How does a nanobody grip a surface where greasy side chains sit right beside charged ones? The target, a DUF2508 domain-containing protein from Oscillospiraceae, poses this problem. Its helices mix leucine, methionine and tyrosine with aspartate and arginine, while its N-terminal strand offers backbone hydrogen bonds. Covering a nonpolar patch can pay, but stripping water from a neighbouring charge has a cost.

None of these nanobodies has been made or assayed, and every structure and outcome is computed.

Target: MKEAFGPADNIADGKMYLRLAADMDNRIAELRDRFNSTGDMQFYYKIQELKKIRREHRDTAALLLRRGELREREKAGKGEHCR

Starting nanobody: QVQLVESGGGLVQAGGTLKLSCAASGSWYSITSMAWYRQAPGKQRELVASITSGGSTNYADSVKGRFTISKDNAENTLYLRMNSLKPEDTAVYYCKARGFEGLRGYDYWGQGTQVTVSS

Co-folded model of the target and the binder:
């Protein structure tokens, strides 16, 4: 079962995707150690999969952060009076 | 999509130990935090313990010092080690994950595993 949580906050969500990408570095390092110690190719293929996902998280973060910055700029522009 | 499957529940005598597992599959790569909840018959579901992707943990006061939440990043598995079990710990234990599906955040719940503590 899944349930949506809270209203979207593009900046906060973008920062969270950056955290998810950084967490992938740790997972990849653990798998690299297992590959180096065992020679088992399943770890090598898993590393390549995680590298792709890490890139996707970084791309999603950039999208959300850009959307959030644009929305904040629009709010600031709408709230500004001539001087 | 994230799917969560709990295991490790069962019948145990008071003072005993159990280790619950929760395997995450599907789009687990976007999970930001995980938690264990429990629900005894006739009671509301309550938080037992939580852990963030960065490793920060929280515990309900009723289980502090007895229960330990942990995760294995390589296996994508959440654990709850339960020591010094008491009859009041009897409940269905649920795994919860919080994460993203595309650009939107969701909470995901497992089906639950029964823990029964007899005197």
């Amino acid at each position: 079962m899944k349930e949506a949580f809270g209203p979207a906050d593009n900046i906060a969500d973008g920062k969270m995707y950056l955290r998810l990408a950084a967490d992938m570095d740790n997972r990849i390092a653990e798998l690299r150690d297992r590959f180096n110690s065992t020679g088992d190719m399943q770890f090598y293929y898993k590393i390549q999969e995680l590298k792709k996902i890490r890139r996707e998280h970084r791309d999603t973060a950039a999208l959300l952060l850009r959307r959030g910055e644009l929305r904040e700029r629009e709010k600031a522009g709408k709230g500004e009076h001539c001087r | 999509q994230v799917q969560l499957v709990e295991s490790g529940g069962g019948l145990v005598q008071a003072g005993g130990t159990l280790k619950l597992s929760c395997a995450a599959s599907g789009s687990w790569y976007s999970i930001t935090s995980m938690a264990w909840y429990r629900q005894a018959p006739g009671k509301q579901r309550e938080l037992v313990a939580s852990i963030t992707s960065g490793g920060s943990t929280n515990y309900a006061d009723s289980v502090k010092g007895r229960f330990t939440i942990s995760k294995d990043n390589a296996e994508n598995t959440l654990y709850l080690r339960m020591n010094s079990l008491k009859p009041e710990d009897t409940a269905v234990y649920y795994c919860k994950a919080r994460g993203f599906e595309g650009l939107r955040g969701y909470d995901y719940w497992g089906q639950g595993t029964q823990v029964t503590v007899s005197s």

Residues are numbered sequentially along each chain, not by an antibody scheme. Every swap is in the binder, and each variant is compared with the baseline, the best design up to that point.

## Valine at 100

What does p.Phe100Val do in CDR3?

Prediction: Binding is reduced. The binder's Phe100 lies against target Asp13, Met16 and Tyr17, whereas the valine variant has no reliable pose. A small branched side chain probably cannot cover the same surface as a ring.

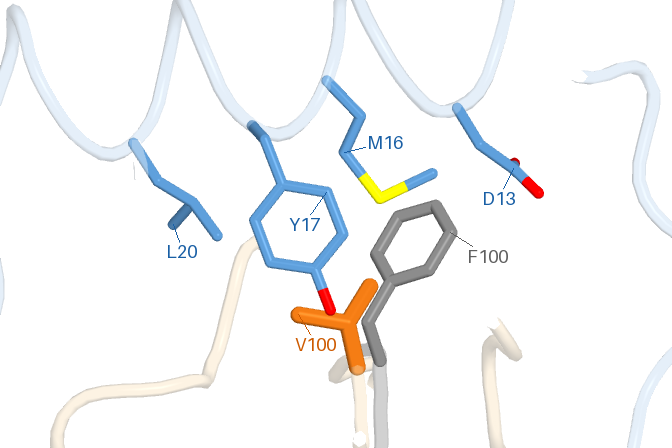
The p.Phe100Val site with target Asp13, Met16, Tyr17 and Leu20, showing the old side chain in gray, the new in orange and the target in blue. Dashes in these pictures mark polar contacts in a single prediction; the text goes by what most predictions agree on, which may be fewer bonds.

## Tyrosine at 54

How does p.Gly54Tyr fare in CDR2?

Prediction: The modelled interaction gets weaker. Gly54 has no lasting contact with the target, and tyrosine leaves the placement of the binder uncertain. Crowding or lost loop flexibility could be responsible, but the contacts cannot say.

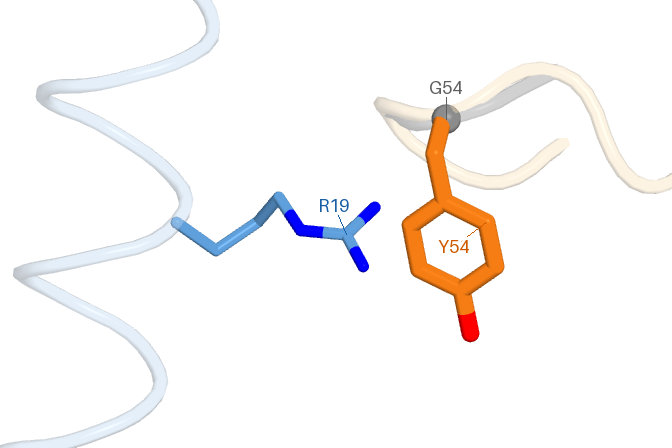
The p.Gly54Tyr variant laid onto the earlier pose, near target Arg19.

## Leucine at 30

What follows from p.Ser30Leu in CDR1?

Prediction: This variant comes out ahead and becomes the baseline. Serine only grazes target Tyr17, Leu20 and His57, while leucine settles against the Tyr17 and His57 rings, plausibly burying more nonpolar surface. The binder's Phe100 also gains target Leu20, although its Tyr29 gives up target Met24, Leu50 and a hydrogen bond to Glu49.

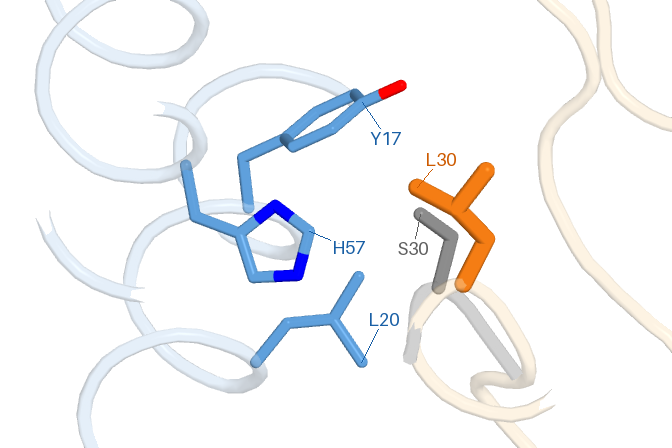
The p.Ser30Leu swap beside target Tyr17, Leu20 and His57.

## Tyrosine at 100

Does the extra hydroxyl of p.Phe100Tyr matter?

Prediction: Binding is essentially unchanged, so Phe100 stays. Tyrosine still rests on target Asp13, Met16 and Tyr17, adding a hydrogen bond to Asp13 but losing Leu20. The gain and loss may cancel.

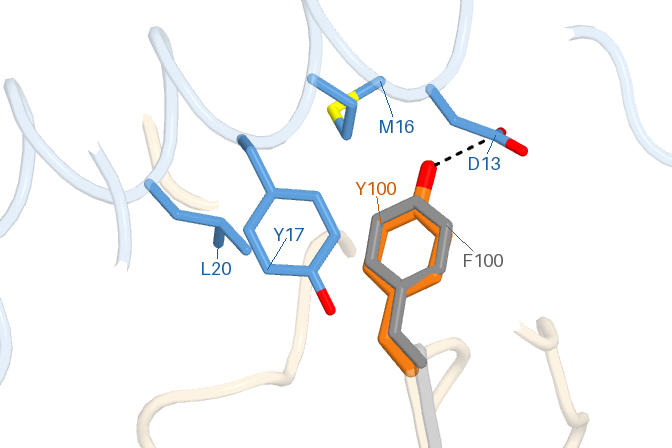
The p.Phe100Tyr swap among target Asp13, Met16, Tyr17 and Leu20.

## Lysine at 29

What happens in CDR1 with p.Tyr29Lys?

Prediction: The modelled interaction gets much weaker. Tyr29 leans on the target's Ile53 and hydrogen-bonds through its backbone to target His57. With lysine, no dependable pose emerges. A flexible, charged chain may be a poor substitute beside isoleucine.

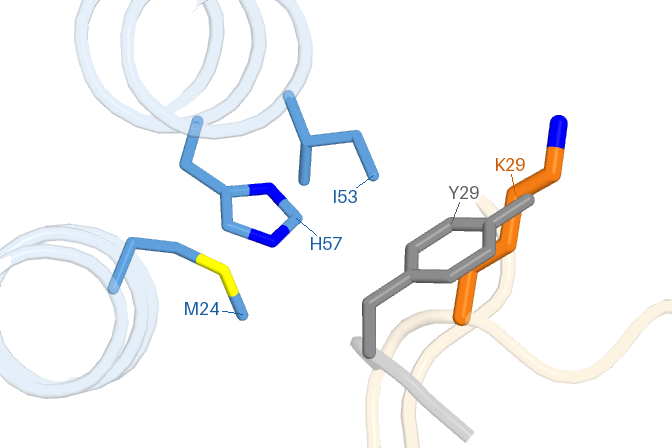
The p.Tyr29Lys variant laid onto the earlier pose, with target Met24, Ile53 and His57.

## Arginine at 100

How does p.Phe100Arg compare with the baseline?

Prediction: It falls far behind. Arginine could in principle pair with target Asp13, but the complex cannot be modelled with confidence. The ring's fit against target Met16, Tyr17 and Leu20 seems worth more than a possible salt bridge.

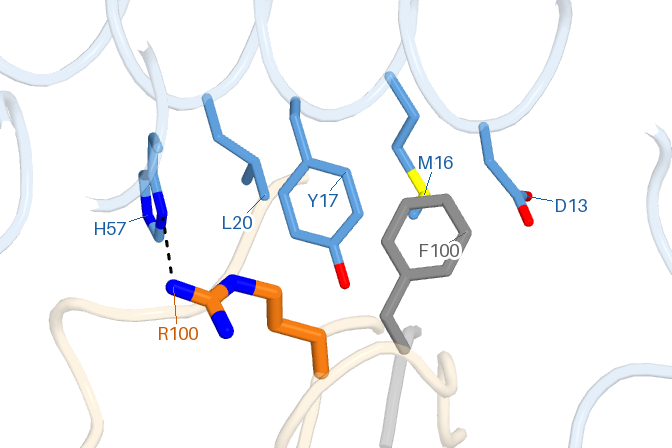
The p.Phe100Arg swap with target Asp13, Met16, Tyr17, Leu20 and His57.

## Glutamine at 100

What about a neutral polar side chain, p.Phe100Gln?

Prediction: Binding is sharply reduced. Phenylalanine's contacts along the target helix give way to an uncertain pose. Since glutamine is uncharged, the missing ring is a likelier common cause than arginine's charge.

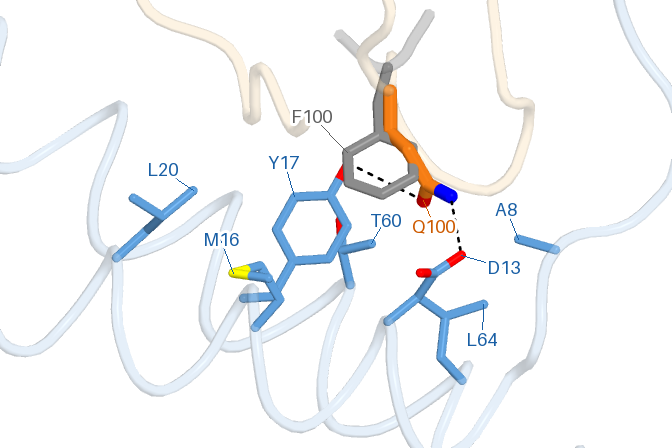
The p.Phe100Gln swap with nearby target residues, including Asp13, Met16, Tyr17 and Leu20.

## Arginine at 29

Where does p.Tyr29Arg leave the design?

Prediction: The swap is expected to reduce affinity greatly. Arginine has a flat end group, but no trustworthy arrangement replaces tyrosine's contacts with target Ile53 and His57. Neither positive side chain suits this position.

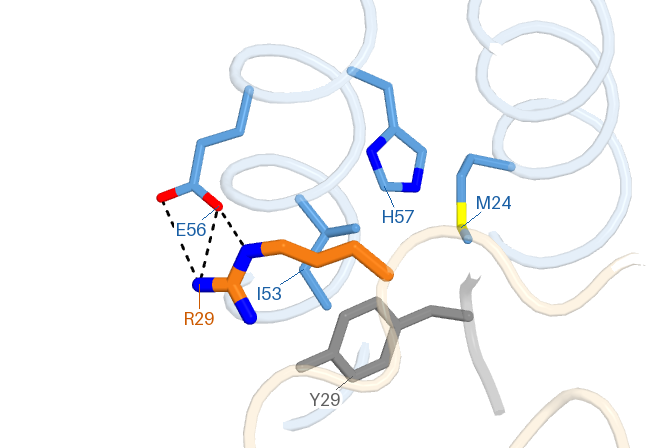
The p.Tyr29Arg swap near target Met24, Ile53, Glu56 and His57.

## Threonine at 106

What is the effect of p.Tyr106Thr in CDR3?

Prediction: The modelled interaction gets weaker. Tyrosine lies along target Lys2, Glu3 and Ala4, while threonine holds no steady contact. The pose shifts: binder Leu30 leaves target Tyr17 and His57, and Thr32 leaves target Met16. In the framework, Ala74 meets target Leu31, and Asp72 pairs with target Arg34 but sits near the like-charged Glu30. The ring on the strand may therefore help position the whole nanobody.

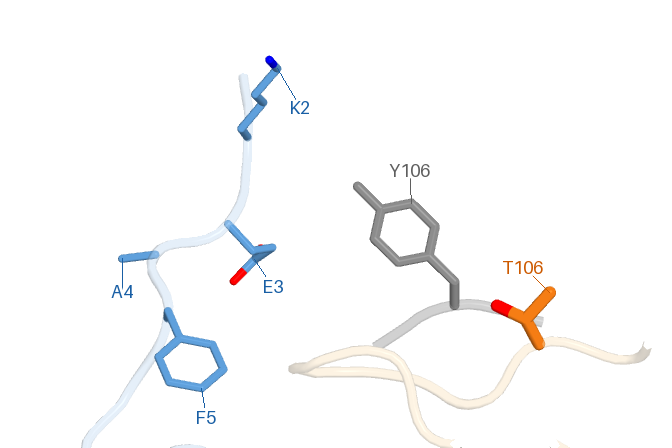
The p.Tyr106Thr swap beside target Lys2, Glu3, Ala4 and Phe5.

## Phenylalanine at 29

What does removing a hydroxyl with p.Tyr29Phe do?

Prediction: Binding is greatly reduced, and the pose is in doubt. The baseline contacts do not explain this, since phenylalanine could seemingly touch target Ile53 and keep the backbone bond to target His57. A ring alone is apparently not enough here.

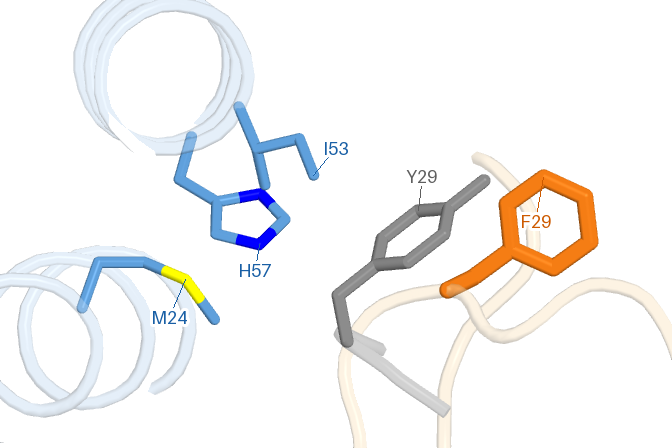
The p.Tyr29Phe variant laid onto the earlier pose, with target Met24, Ile53 and His57.

## Isoleucine at 53

How does CDR2 respond to p.Ser53Ile?

Prediction: The modelled interaction gets stronger, and the swap joins Leu30 in the baseline. Serine's hydrogen bond to target Asp23 is traded for contact with target Leu20. Water competes for exposed hydrogen bonds, so covering the leucine may be the better bargain.

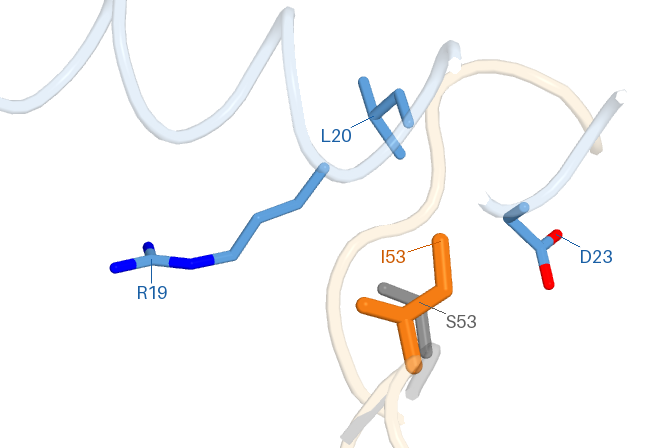
The p.Ser53Ile swap with target Arg19, Leu20 and Asp23.

## Tyrosine at 32

What comes of p.Thr32Tyr in CDR1?

Prediction: The swap is expected to enhance affinity and is carried forward with Leu30 and Ile53. Threonine touches target Met16 and Leu20, whereas tyrosine touches only Met16. Methionine often sits favourably against aromatic rings, so the quality of that contact may outweigh the loss.

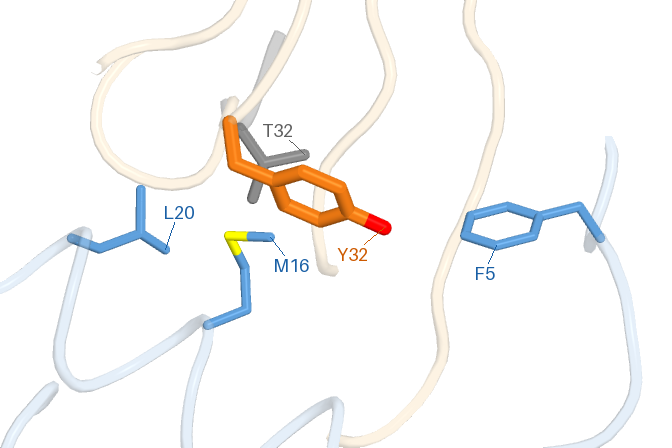
The p.Thr32Tyr swap near target Phe5, Met16 and Leu20.

## Isoleucine at 100

Can the nonpolar side chain of p.Phe100Ile stand in for a ring?

Prediction: This variant comes out far behind. Isoleucine keeps target Asp13, Met16 and Tyr17 but misses Leu20. Binder Leu30 also loses target Tyr17 and His57, and Tyr106 loses target Glu3, though Asn76 gains a hydrogen bond to target Arg27. Tyrosine missed Leu20 without penalty, so flat aromatic shape is probably what counts.

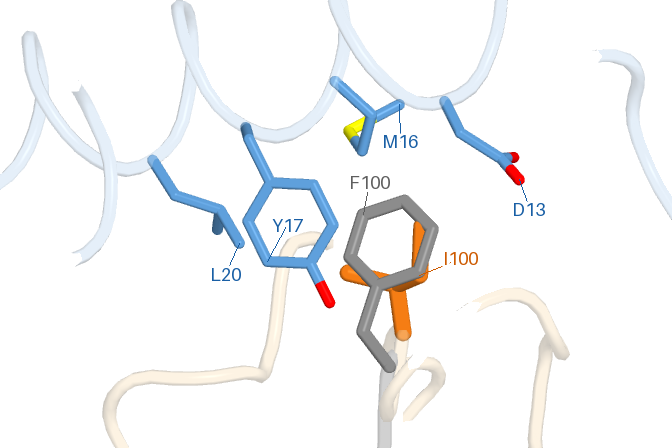
The p.Phe100Ile swap among target Asp13, Met16, Tyr17 and Leu20.

## Tyrosine at 53

What does p.Ile53Tyr bring to CDR2?

Prediction: The modelled interaction gets much weaker. The binder's Ile53 rests on target Arg19 and Leu20 in this baseline. Tyrosine keeps Leu20, drops Arg19, and both touches and hydrogen-bonds to Asp23.

CDR1 rearranges too. Trp28 trades target Met24 and Leu50 for target Ile53, Tyr29 reaches target Glu56, and Leu30 exchanges its packing on target Tyr17 for a backbone hydrogen bond. The larger ring may unsettle the neighbouring loop.

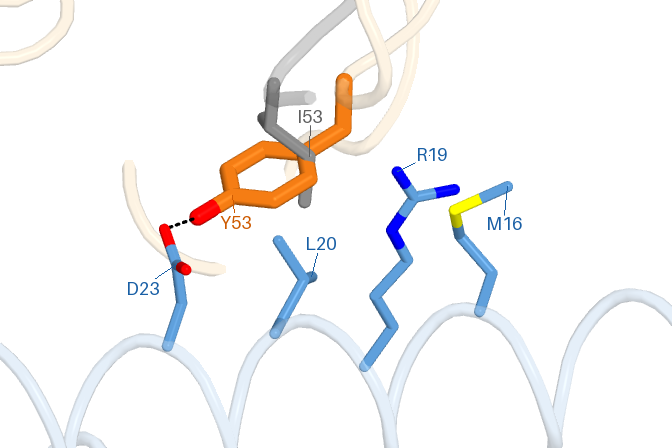
The p.Ile53Tyr swap with target Met16, Arg19, Leu20 and Asp23.

## Valine at 32

How does the smaller side chain of p.Tyr32Val do?

Prediction: Binding is reduced. Valine keeps target Met16 and adds Leu20, much like the original threonine, and binder Asn76 gains a hydrogen bond to target Arg27. These additions apparently do not make up for the ring.

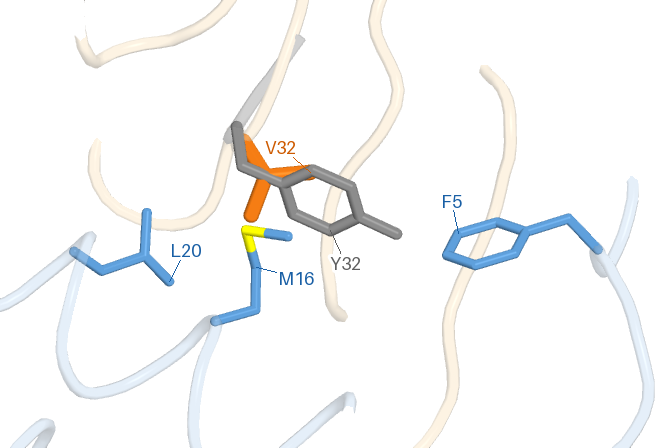
The p.Tyr32Val swap near target Phe5, Met16 and Leu20.

## Isoleucine at 32

And p.Tyr32Ile, one carbon larger than valine?

Prediction: It comes out behind the baseline. Isoleucine also reaches both target Met16 and Leu20, where tyrosine meets just Met16. Nonpolar bulk alone does not seem to reproduce tyrosine's fit.

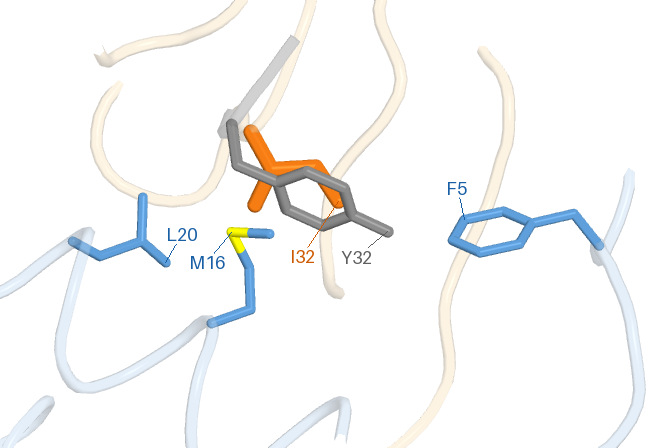
The p.Tyr32Ile swap beside target Phe5, Met16 and Leu20.

## Tryptophan at 32

What does the double ring of p.Tyr32Trp offer?

Prediction: The swap is expected to reduce affinity. Tryptophan retains target Met16 and extends to target Phe5, so lost contacts are not the explanation. Tyrosine's particular size or its hydroxyl may matter as well as its aromatic character.

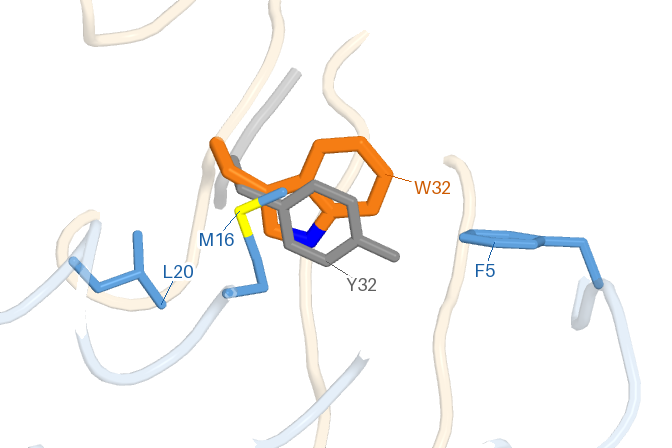
The p.Tyr32Trp swap with target Phe5, Met16 and Leu20.

## Aspartate at 32

What happens when p.Tyr32Asp introduces a negative charge?

Prediction: Binding drops steeply, with no convincing pose. A short carboxylate replaces the ring on target Met16, and drawing it out of water beside a nonpolar side chain is probably costly.

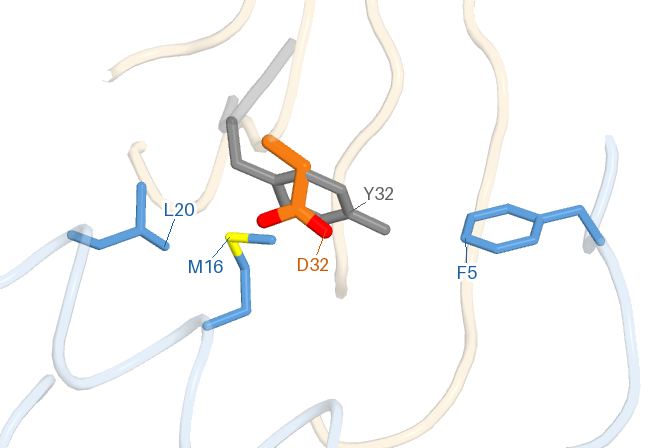
The p.Tyr32Asp variant laid onto the earlier pose, with target Phe5, Met16 and Leu20.

## Valine at 29

How does p.Tyr29Val affect the complex?

Prediction: The modelled interaction gets far weaker, and Tyr29 stays. Valine has no lasting contact in place of tyrosine's with target Ile53 and His57, and the pose moves. Binder Trp28 leaves target Met24 and Leu50, and Leu30 leaves target His57. Meanwhile Tyr32 hydrogen-bonds to target Asp13, and Phe100 finds target Phe5 and Leu64. Tyr29 may help hold CDR1 in place.

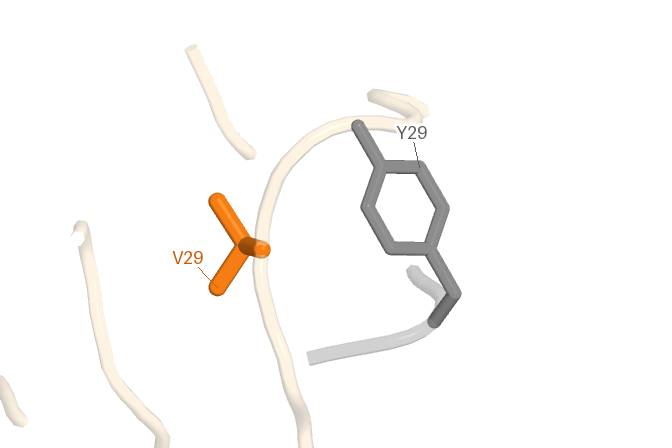
The p.Tyr29Val site with the old binder laid onto the new pose, and no target residue close enough to draw.

## What the target wants

The best design is p.Ser30Leu/p.Thr32Tyr/p.Ser53Ile. It comes out far ahead of the start in the prediction, with moderate confidence in the modelled interface.

Final nanobody: QVQLVESGGGLVQAGGTLKLSCAASGSWYLIYSMAWYRQAPGKQRELVASITIGGSTNYADSVKGRFTISKDNAENTLYLRMNSLKPEDTAVYYCKARGFEGLRGYDYWGQGTQVTVSS

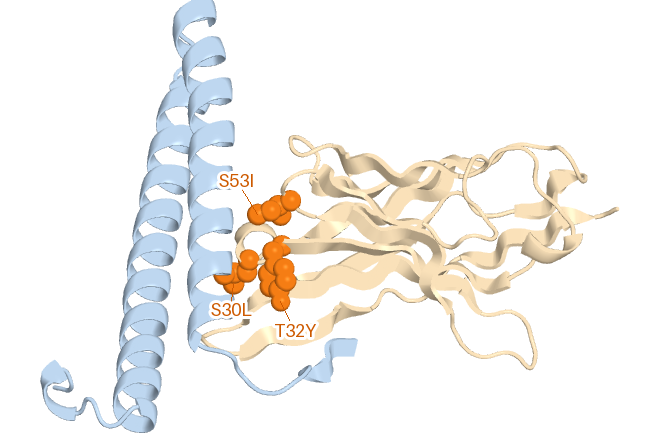
The final complex, with the target in pale blue, the binder in pale orange and the changed side chains as orange spheres.

On the target's helices, the predictions favor nonpolar side chains of particular shapes. Binder position 100 needs phenylalanine or tyrosine over target Asp13, Met16 and Tyr17. Leucine at 30 suits target Tyr17 and His57, tyrosine at 32 suits target Met16, and isoleucine at 53 suits target Arg19 and Leu20. Tyr29, against target Ile53, tolerates none of the replacements tried. Trp28, never varied, covers target Met24, Arg27 and Leu50.

Along the target's N-terminal segment, the predictions favor keeping the ring of Tyr106. Around it, binder Gly105, Asp107 and Trp109 pair backbone to backbone with target Phe5, Glu3 and Met1, and binder Glu101 forms a salt bridge with target Lys2, though swaps do not test these contacts.

The models argue against the charges tried at 29, 32 and 100, against replacing the rings at 29, 32, 100 and 106 with branched side chains, and against tyrosine at 53 or 54 or tryptophan at 32. An added hydrogen bond to target Asp13 or Asp23 brings no predicted gain in these variants, so a close nonpolar fit is the better guide.